# Side-chain replacements in a minibinder against a TonB C-terminal domain-containing protein

A surface that mixes charged and nonpolar groups poses a chemical problem: a binder must cover the nonpolar patches without stripping water from charges that it cannot pair. The site considered here, on a bacterial TonB C-terminal domain-containing protein, spreads such a mixture across helix, strand and loop.

Target sequence: MHLPGLVSLLLLSAPALAAEPAAQPPAPTSQAQDKAAFEAELQRNLEAIDKRVDSNTLLPCGNPPLRPVRISGEDLQFAPKRLARLYEDETTYMIRCTIKADGKATGCVMLKPGLGLDAKNVDTIKQWRFKPAMYKDTPVATTCTLFGALKPRPSN

Starting minibinder, 85 residues: RSLLDKFPGGNPPQFPVLFVDEKGRLVTIYPDPFNGTVTIEVEGKEYKIPVTEEQMEKIFKNDVEAFLVFKPLVEEALKKYDKEQ

The two are predicted to dock like this:
Amino acid sequence: MHLPGLVSLLLLSAPALAAEPAAQPPAPTSQAQDKAAFEAELQRNLEAIDKRVDSNTLLPCGNPPLRPVRISGEDLQFAPKRLARLYEDETTYMIRCTIKADGKATGCVMLKPGLGLDAKNVDTIKQWRFKPAMYKDTPVATTCTLFGALKPRPSN
Amino acid sequence: RSLLDKFPGGNPPQFPVLFVDEKGRLVTIYPDPFNGTVTIEVEGKEYKIPVTEEQMEKIFKNDVEAFLVFKPLVEEALKKYDKEQ
Repeated sequence: MHLPGLVSLLLLSAPALAAEPAAQPPAPTSQAQDKAAFEAELQRNLEAIDKRVDSNTLLPCGNPPLRPVRISGEDLQFAPKRLARLYEDETTYMIRCTIKADGKATGCVMLKPGLGLDAKNVDTIKQWRFKPAMYKDTPVATTCTLFGALKPRPSN
Repeated sequence: RSLLDKFPGGNPPQFPVLFVDEKGRLVTIYPDPFNGTVTIEVEGKEYKIPVTEEQMEKIFKNDVEAFLVFKPLVEEALKKYDKEQ
């Protein structure tokens, strides 16, 4: 009664070939096929995460569902001389951090070329607090890319 | 122009992203919109692949468009990884 897989459906058509396996790219023009391919990949990722991951595993935070959220701490601010070297259309920065299960950020790396993290911004990051990512109701550490606006540091 | 201005609601998709291939290998994807590349990491090895501006825009548009861009890049990286094993 419950036959697994697509093989049972194909018996009515008598071809030995299953539908082209998941290794082929999705059809470029069909939204329903693109969505179905995405949902199948998402399900496979969720199952693989469940098999390989426990509360001690560092996850990429781009995977659904419960992602870290910064709940306190100030935005980074940059010395005006650092900002003066940037092009007019450069208005954001991007950093990669580990957001630990306790909600603290560590190991942050500035990804925007020509811009670093000075000691004041390192101290600012130490004051950040996140609601951490959750896996099966347990807080877990994640690697996250964080965006922000390039704000000038106020003068004394 | 700001990267944040290119996304509806001002909240870009979160990265990196984890994929699992049919062999159960973990594949991590790191887009770099500043350099126009996507890094595919497989079992500690990294493959940095240039992408077009149009592809980068799709990556940051929504998850379905990002998936369509990422899938052939992941397949390319996995072929290289398999040859090096």

Every structure and every judgement of binding below comes from computation rather than experiment. Each candidate is made from, and compared with, the best design so far, called the parent. Target residues are labelled as such, and all others belong to the binder.

## Asp5 to Lys and Tyr30 to Glu

Modelled with the target, the candidate carrying Asp5 to Lys and Tyr30 to Glu is seemingly a much stronger binder. Asp5, in the N-terminal loop, has no steady partner, whereas Lys5 forms a salt bridge with target Asp89 and a backbone hydrogen bond to target Thr91. On the second strand, Tyr30 only rests against target Arg96, while Glu30 pairs with that charge and hydrogen-bonds to target Thr145. Charge complementarity plausibly helps at either position, and both replacements are carried forward.

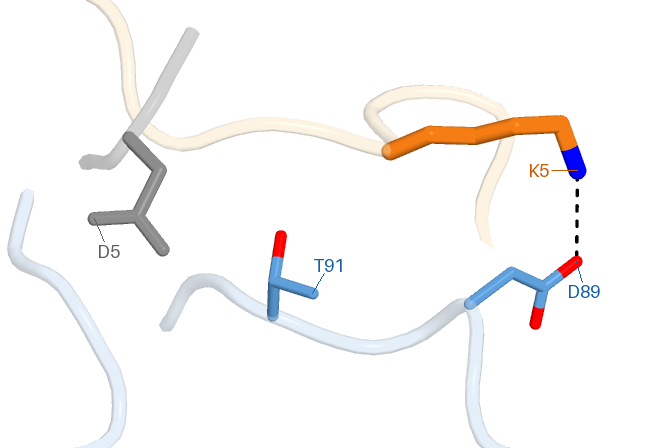
Asp5 to Lys near target Asp89 and Thr91, with the old binder laid onto the new pose, the old side chain gray, the new one orange and target residues blue. These views use one predicted model apiece and draw its polar contacts as dashes; a bond that most other predictions lack is treated as absent in the text.

## Lys5 to Glu and Phe34 to Asn

Compared with the parent, Lys5 to Glu with Phe34 to Asn is predicted to reduce affinity. Glu5 loses the salt bridge to target Asp89, whose charge it now shares. The small, polar Asn34 gives up the loop's packing against target Met94, Leu111, Lys112 and Pro113, and the binder sits differently. Either loss could be responsible, and the parent is retained.

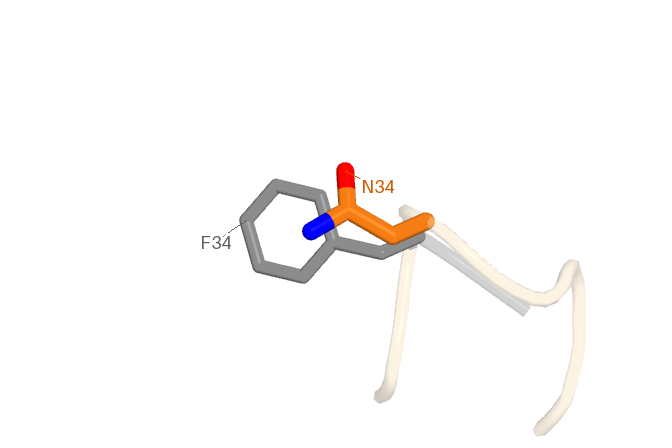
Phe34 to Asn, with the old binder laid onto the new pose and no target residue close enough to draw.

## Phe19 to Ile and Glu30 to Tyr

With Phe19 to Ile and Glu30 to Tyr, the complex is expected to be far less tight than the parent's. No reliable pose emerges, so only the old contacts can be read: Phe19 lies against target Glu41, and Glu30 bonds to target Arg96 and Thr145. Removing the carboxylate is a plausible cost, although the replacements cannot be separated. Neither is kept.

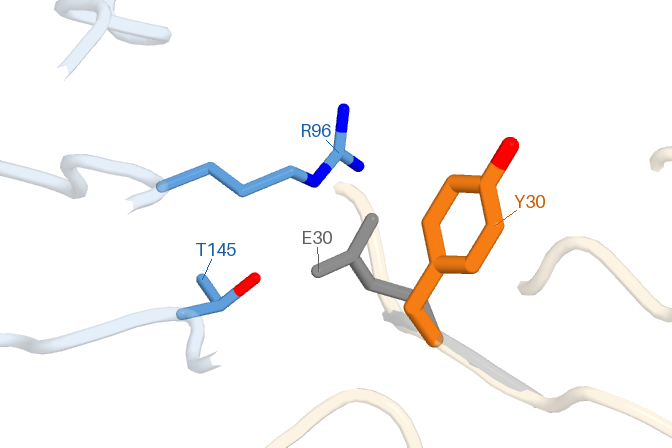
Glu30 to Tyr, laid onto the parent's pose, with target Arg96 and Thr145.

## Gln14 to Pro and Phe19 to Arg

The candidate with Gln14 to Pro and Phe19 to Arg appears in the model to be a stronger binder. Pro14 keeps the packing against target Cys61 and Arg67 but loses glutamine's hydrogen bond to the backbone of target Pro68. Arg19, on the first strand, adds a salt bridge to the existing contact with target Glu41. A stiffer loop or the new ion pair may explain the gain, and this candidate becomes the parent.

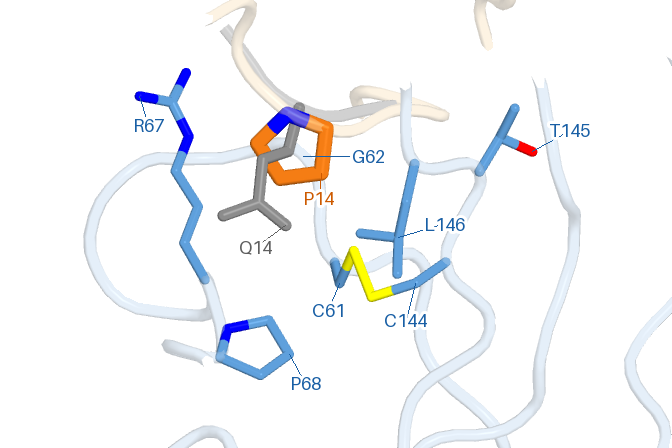
Gln14 to Pro among target residues including Cys61, Arg67 and Pro68.

## Leu26 to Asn and Phe34 to Tyr

Leu26 to Asn with Phe34 to Tyr is predicted to lower affinity sharply. In the parent, Leu26 lies against target Arg52, and Phe34 against target Tyr93, Met94, Lys112 and Pro113. Both replacements bring polar groups to nonpolar positions, which may disturb packing, but the candidate cannot be placed with confidence. The parent stands.

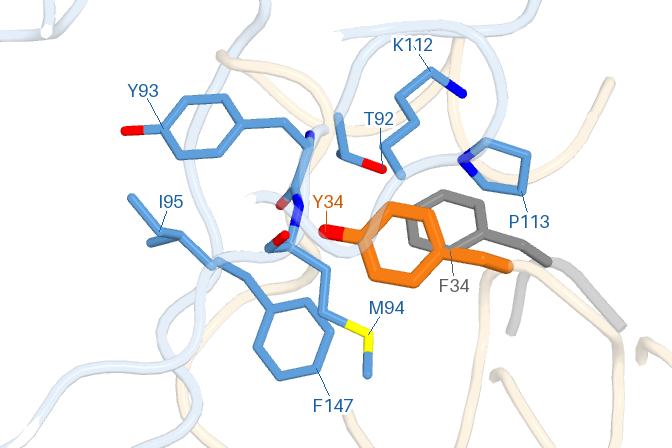
Phe34 to Tyr, laid onto the parent's pose, near target Tyr93, Met94, Lys112 and Pro113.

## Arg1 to Met and Phe7 to Leu

The computed complex with Arg1 to Met and Phe7 to Leu holds together much less tightly. Met1 loses arginine's contact with target Tyr87 and its salt bridge to target Asp89. Leu7 still meets target Thr92 and Phe147, but the binder shifts, and Pro12 leaves target Phe147. The smaller side chain at position 7 may support the loop differently, though this is not isolated. Both replacements are dropped.

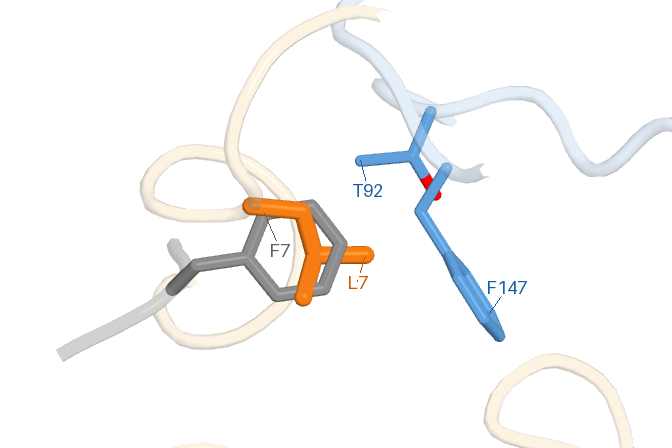
Phe7 to Leu beside target Thr92 and Phe147, with the old binder laid onto the new pose.

## Arg19 to Gly and Leu26 to Val

As modelled, the candidate with Arg19 to Gly and Leu26 to Val seems a far weaker binder, and it has no dependable pose. Glycine cannot reproduce the salt bridge to target Glu41 and may loosen the first strand, while the shorter valine may fall short of target Arg52. The parent is unchanged.

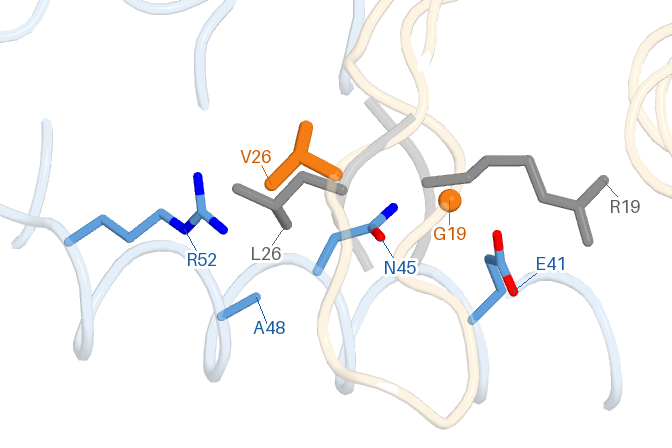
Arg19 to Gly and Leu26 to Val, laid onto the parent's pose, with target Glu41, Asn45, Ala48 and Arg52.

## Pro12 to Ala and Arg19 to Leu

Relative to the parent, Pro12 to Ala with Arg19 to Leu is predicted to enhance affinity. Ala12 preserves the loop's contact with target Phe147. Leu19 forfeits the salt bridge and only grazes target Glu41, Arg44 and Asn45, but neighbouring Val20 gains packing against target Ile49 and Arg52. The ion pair thus seems dispensable, and the strand may settle better against the target helix. Both replacements enter the parent.

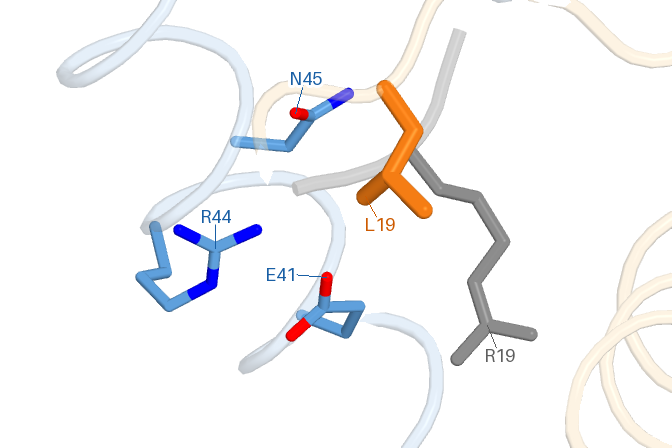
Arg19 to Leu with target Glu41, Arg44 and Asn45.

## Arg1 to Tyr and Val20 to Met

With Arg1 to Tyr and Val20 to Met, binding is expected to be less tight. Tyr1 loses the salt bridge to target Asp89. Met20 touches target Glu47 and Ala48, giving up valine's packing against target Ile49 and Arg52 and its backbone hydrogen bond to target Asn45. A compact side chain may fit this part of the helix better. The parent is retained.

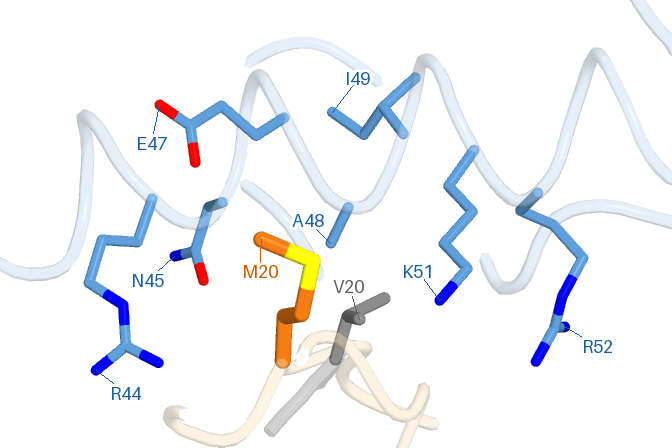
Val20 to Met near target Asn45, Glu47, Ala48, Ile49 and Arg52.

## Arg1 to Ala and Lys5 to Asn

The modelled candidate with Arg1 to Ala and Lys5 to Asn is seemingly no different as a binder. The salt bridges to target Asp89 disappear, but Ala1 touches target Tyr87, and Asn5 stays against target Asp89 while its backbone bonds to target Thr91. These ion pairs may contribute little, or the new contacts may compensate. The parent keeps Arg1 and Lys5.

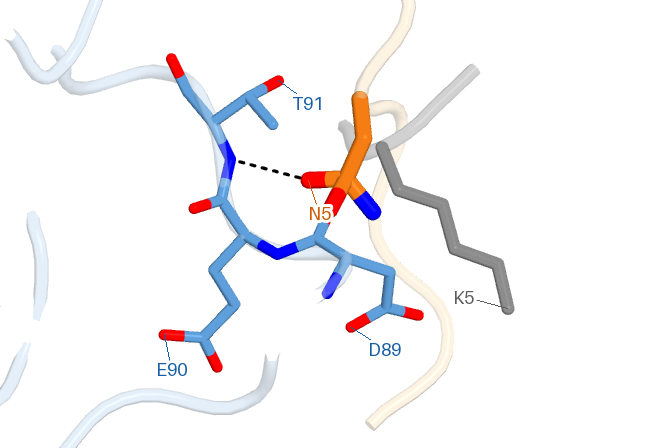
Lys5 to Asn with target Asp89, Glu90 and Thr91.

## Phe15 to His and Phe34 to Gln

Phe15 to His with Phe34 to Gln is predicted to reduce affinity greatly, leaving no trustworthy placement. In the parent, Phe15 pairs its backbone with target Thr145 and leans on target Phe147, while Phe34 covers target Met94, Lys112 and Pro113. More polar side chains probably substitute poorly for one or both phenyl rings. Neither replacement is kept.

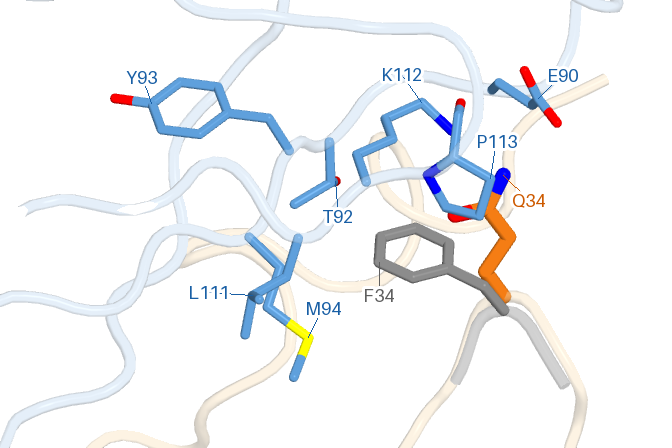
Phe34 to Gln, laid onto the parent's pose, near target Met94, Lys112 and Pro113.

## Glu43 to Asp and Asp63 to Lys

The complex bearing Glu43 to Asp and Asp63 to Lys is computed to be less tight. Asp43 loses a marginal contact with target Arg52. On the second helix, Lys63 still meets target Phe38 but cannot replace aspartate's salt bridge to target Arg67. The charge reversal is a plausible cause, although Glu30 also loses packing against target Met94 and Thr145. The parent stands.

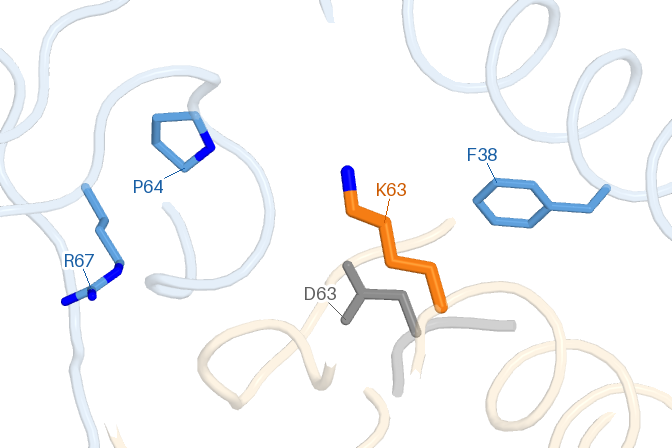
Asp63 to Lys with target Phe38, Pro64 and Arg67.

## Thr39 to Ile and Val64 to Ile

In the model, the candidate with Thr39 to Ile and Val64 to Ile seems about as strong a binder as the parent. Position 39, on the third strand, makes no lasting target contact in either form. Ile64 meets target Asp34, Lys35 and Phe38 just as valine does, suggesting that the extra carbon is accommodated without benefit. Neither replacement is carried forward.

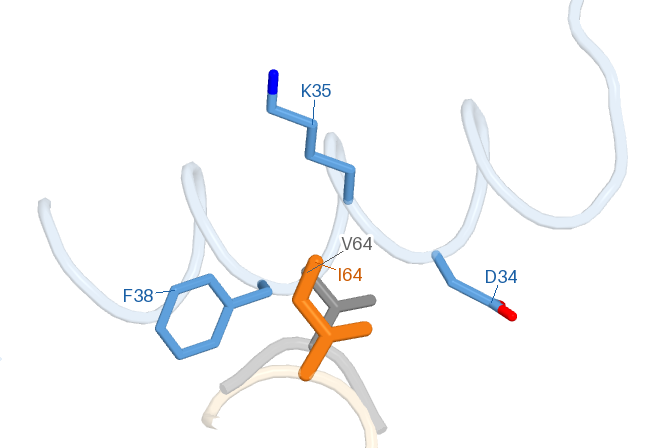
Val64 to Ile with target Asp34, Lys35 and Phe38.

## Leu18 to Ile and Leu19 to Ile

Leu18 to Ile with Leu19 to Ile is predicted to weaken affinity substantially. Ile18 keeps the backbone hydrogen bonds to target Asn45 and Asn63 and the contact with target Pro60, but no longer reaches target Ile49. Ile19 settles against target Asn45, which leucine only brushes. Because these residues are isomers, the penalty presumably reflects shape, with branching moved nearer the backbone. The parent is unchanged.

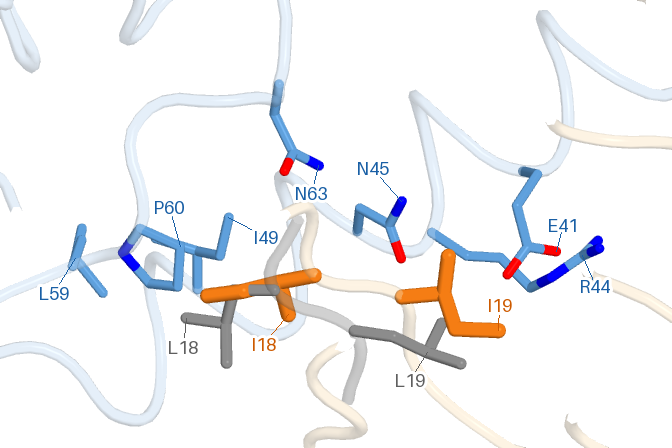
Leu18 to Ile and Leu19 to Ile near target Asn45, Ile49, Pro60 and Asn63.

## Phe15 to Gln and Leu26 to Lys

With Phe15 to Gln and Leu26 to Lys, the partners are expected to bind far less tightly. Gln15 loses the backbone pairing with target Thr145 and the packing against target Phe147. Lys26 leaves target Arg52, perhaps repelled by its charge. The binder shifts, parting Pro14 from target Cys61 and Pro16 from target Pro60. Both replacements are dropped.

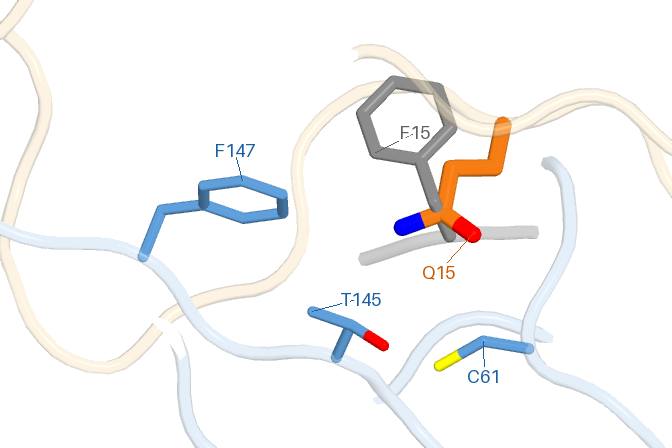
Phe15 to Gln near target Cys61, Thr145 and Phe147, with the old binder laid onto the new pose.

## Leu18 to Met and Val20 to Arg

Modelled in complex, the candidate with Leu18 to Met and Val20 to Arg appears a much weaker binder. Met18 keeps leucine's contacts and also reaches target Arg52. Arg20 gains a salt bridge to target Glu47, but approaches the like charge of target Lys51 and loses valine's packing against target Ile49 and Arg52. These costs may outweigh the ion pair, although methionine could also contribute. The parent is retained.

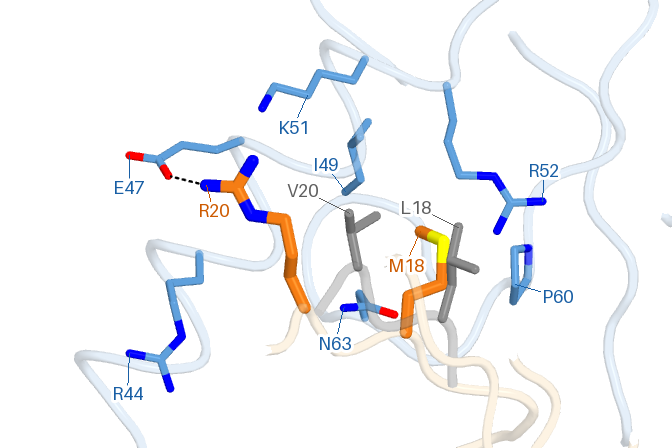
Leu18 to Met and Val20 to Arg near target Glu47, Ile49, Lys51 and Arg52.

## The resulting design and its interface

The best design overall carries Asp5 to Lys, Pro12 to Ala, Gln14 to Pro, Phe19 to Leu and Tyr30 to Glu. Its interface is modelled with confidence, and it is predicted to bind far more strongly than the starting design.

Final sequence: RSLLKKFPGGNAPPFPVLLVDEKGRLVTIEPDPFNGTVTIEVEGKEYKIPVTEEQMEKIFKNDVEAFLVFKPLVEEALKKYDKEQ

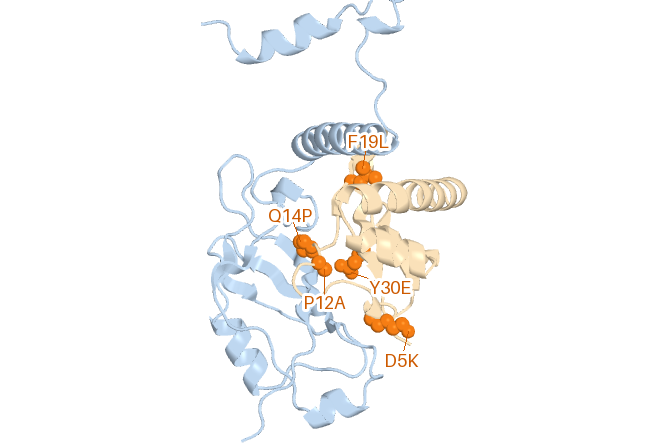
The whole final complex, with the target pale blue, the binder pale orange and side chains that differ from the start as orange spheres.

Because replacements come in pairs, preferences at single positions remain inferences. The predictions favor a closely fitted nonpolar centre: Phe15 against target Phe147, Leu18 against target Ile49 and Pro60, compact Val20 and Leu26 along the target helix, and Phe34 over target Met94, Lys112 and Pro113. Backbone hydrogen bonds from positions 15, 16, 18 and 20 accompany this packing.

Around that centre, the predictions favor acidic residues at position 30, facing target Arg96, and position 63, facing target Arg67. Near target Asp89, positions 1 and 5 accept either Arg and Lys or the neutral Ala and Asn. Position 19 does well with leucine and needs no salt bridge, while position 64 tolerates valine or isoleucine.

The predictions disfavor candidates with an acid at position 5, lysine at 63, more polar residues at 15, 26 or 34, long side chains at 20, or isoleucines at 18 and 19.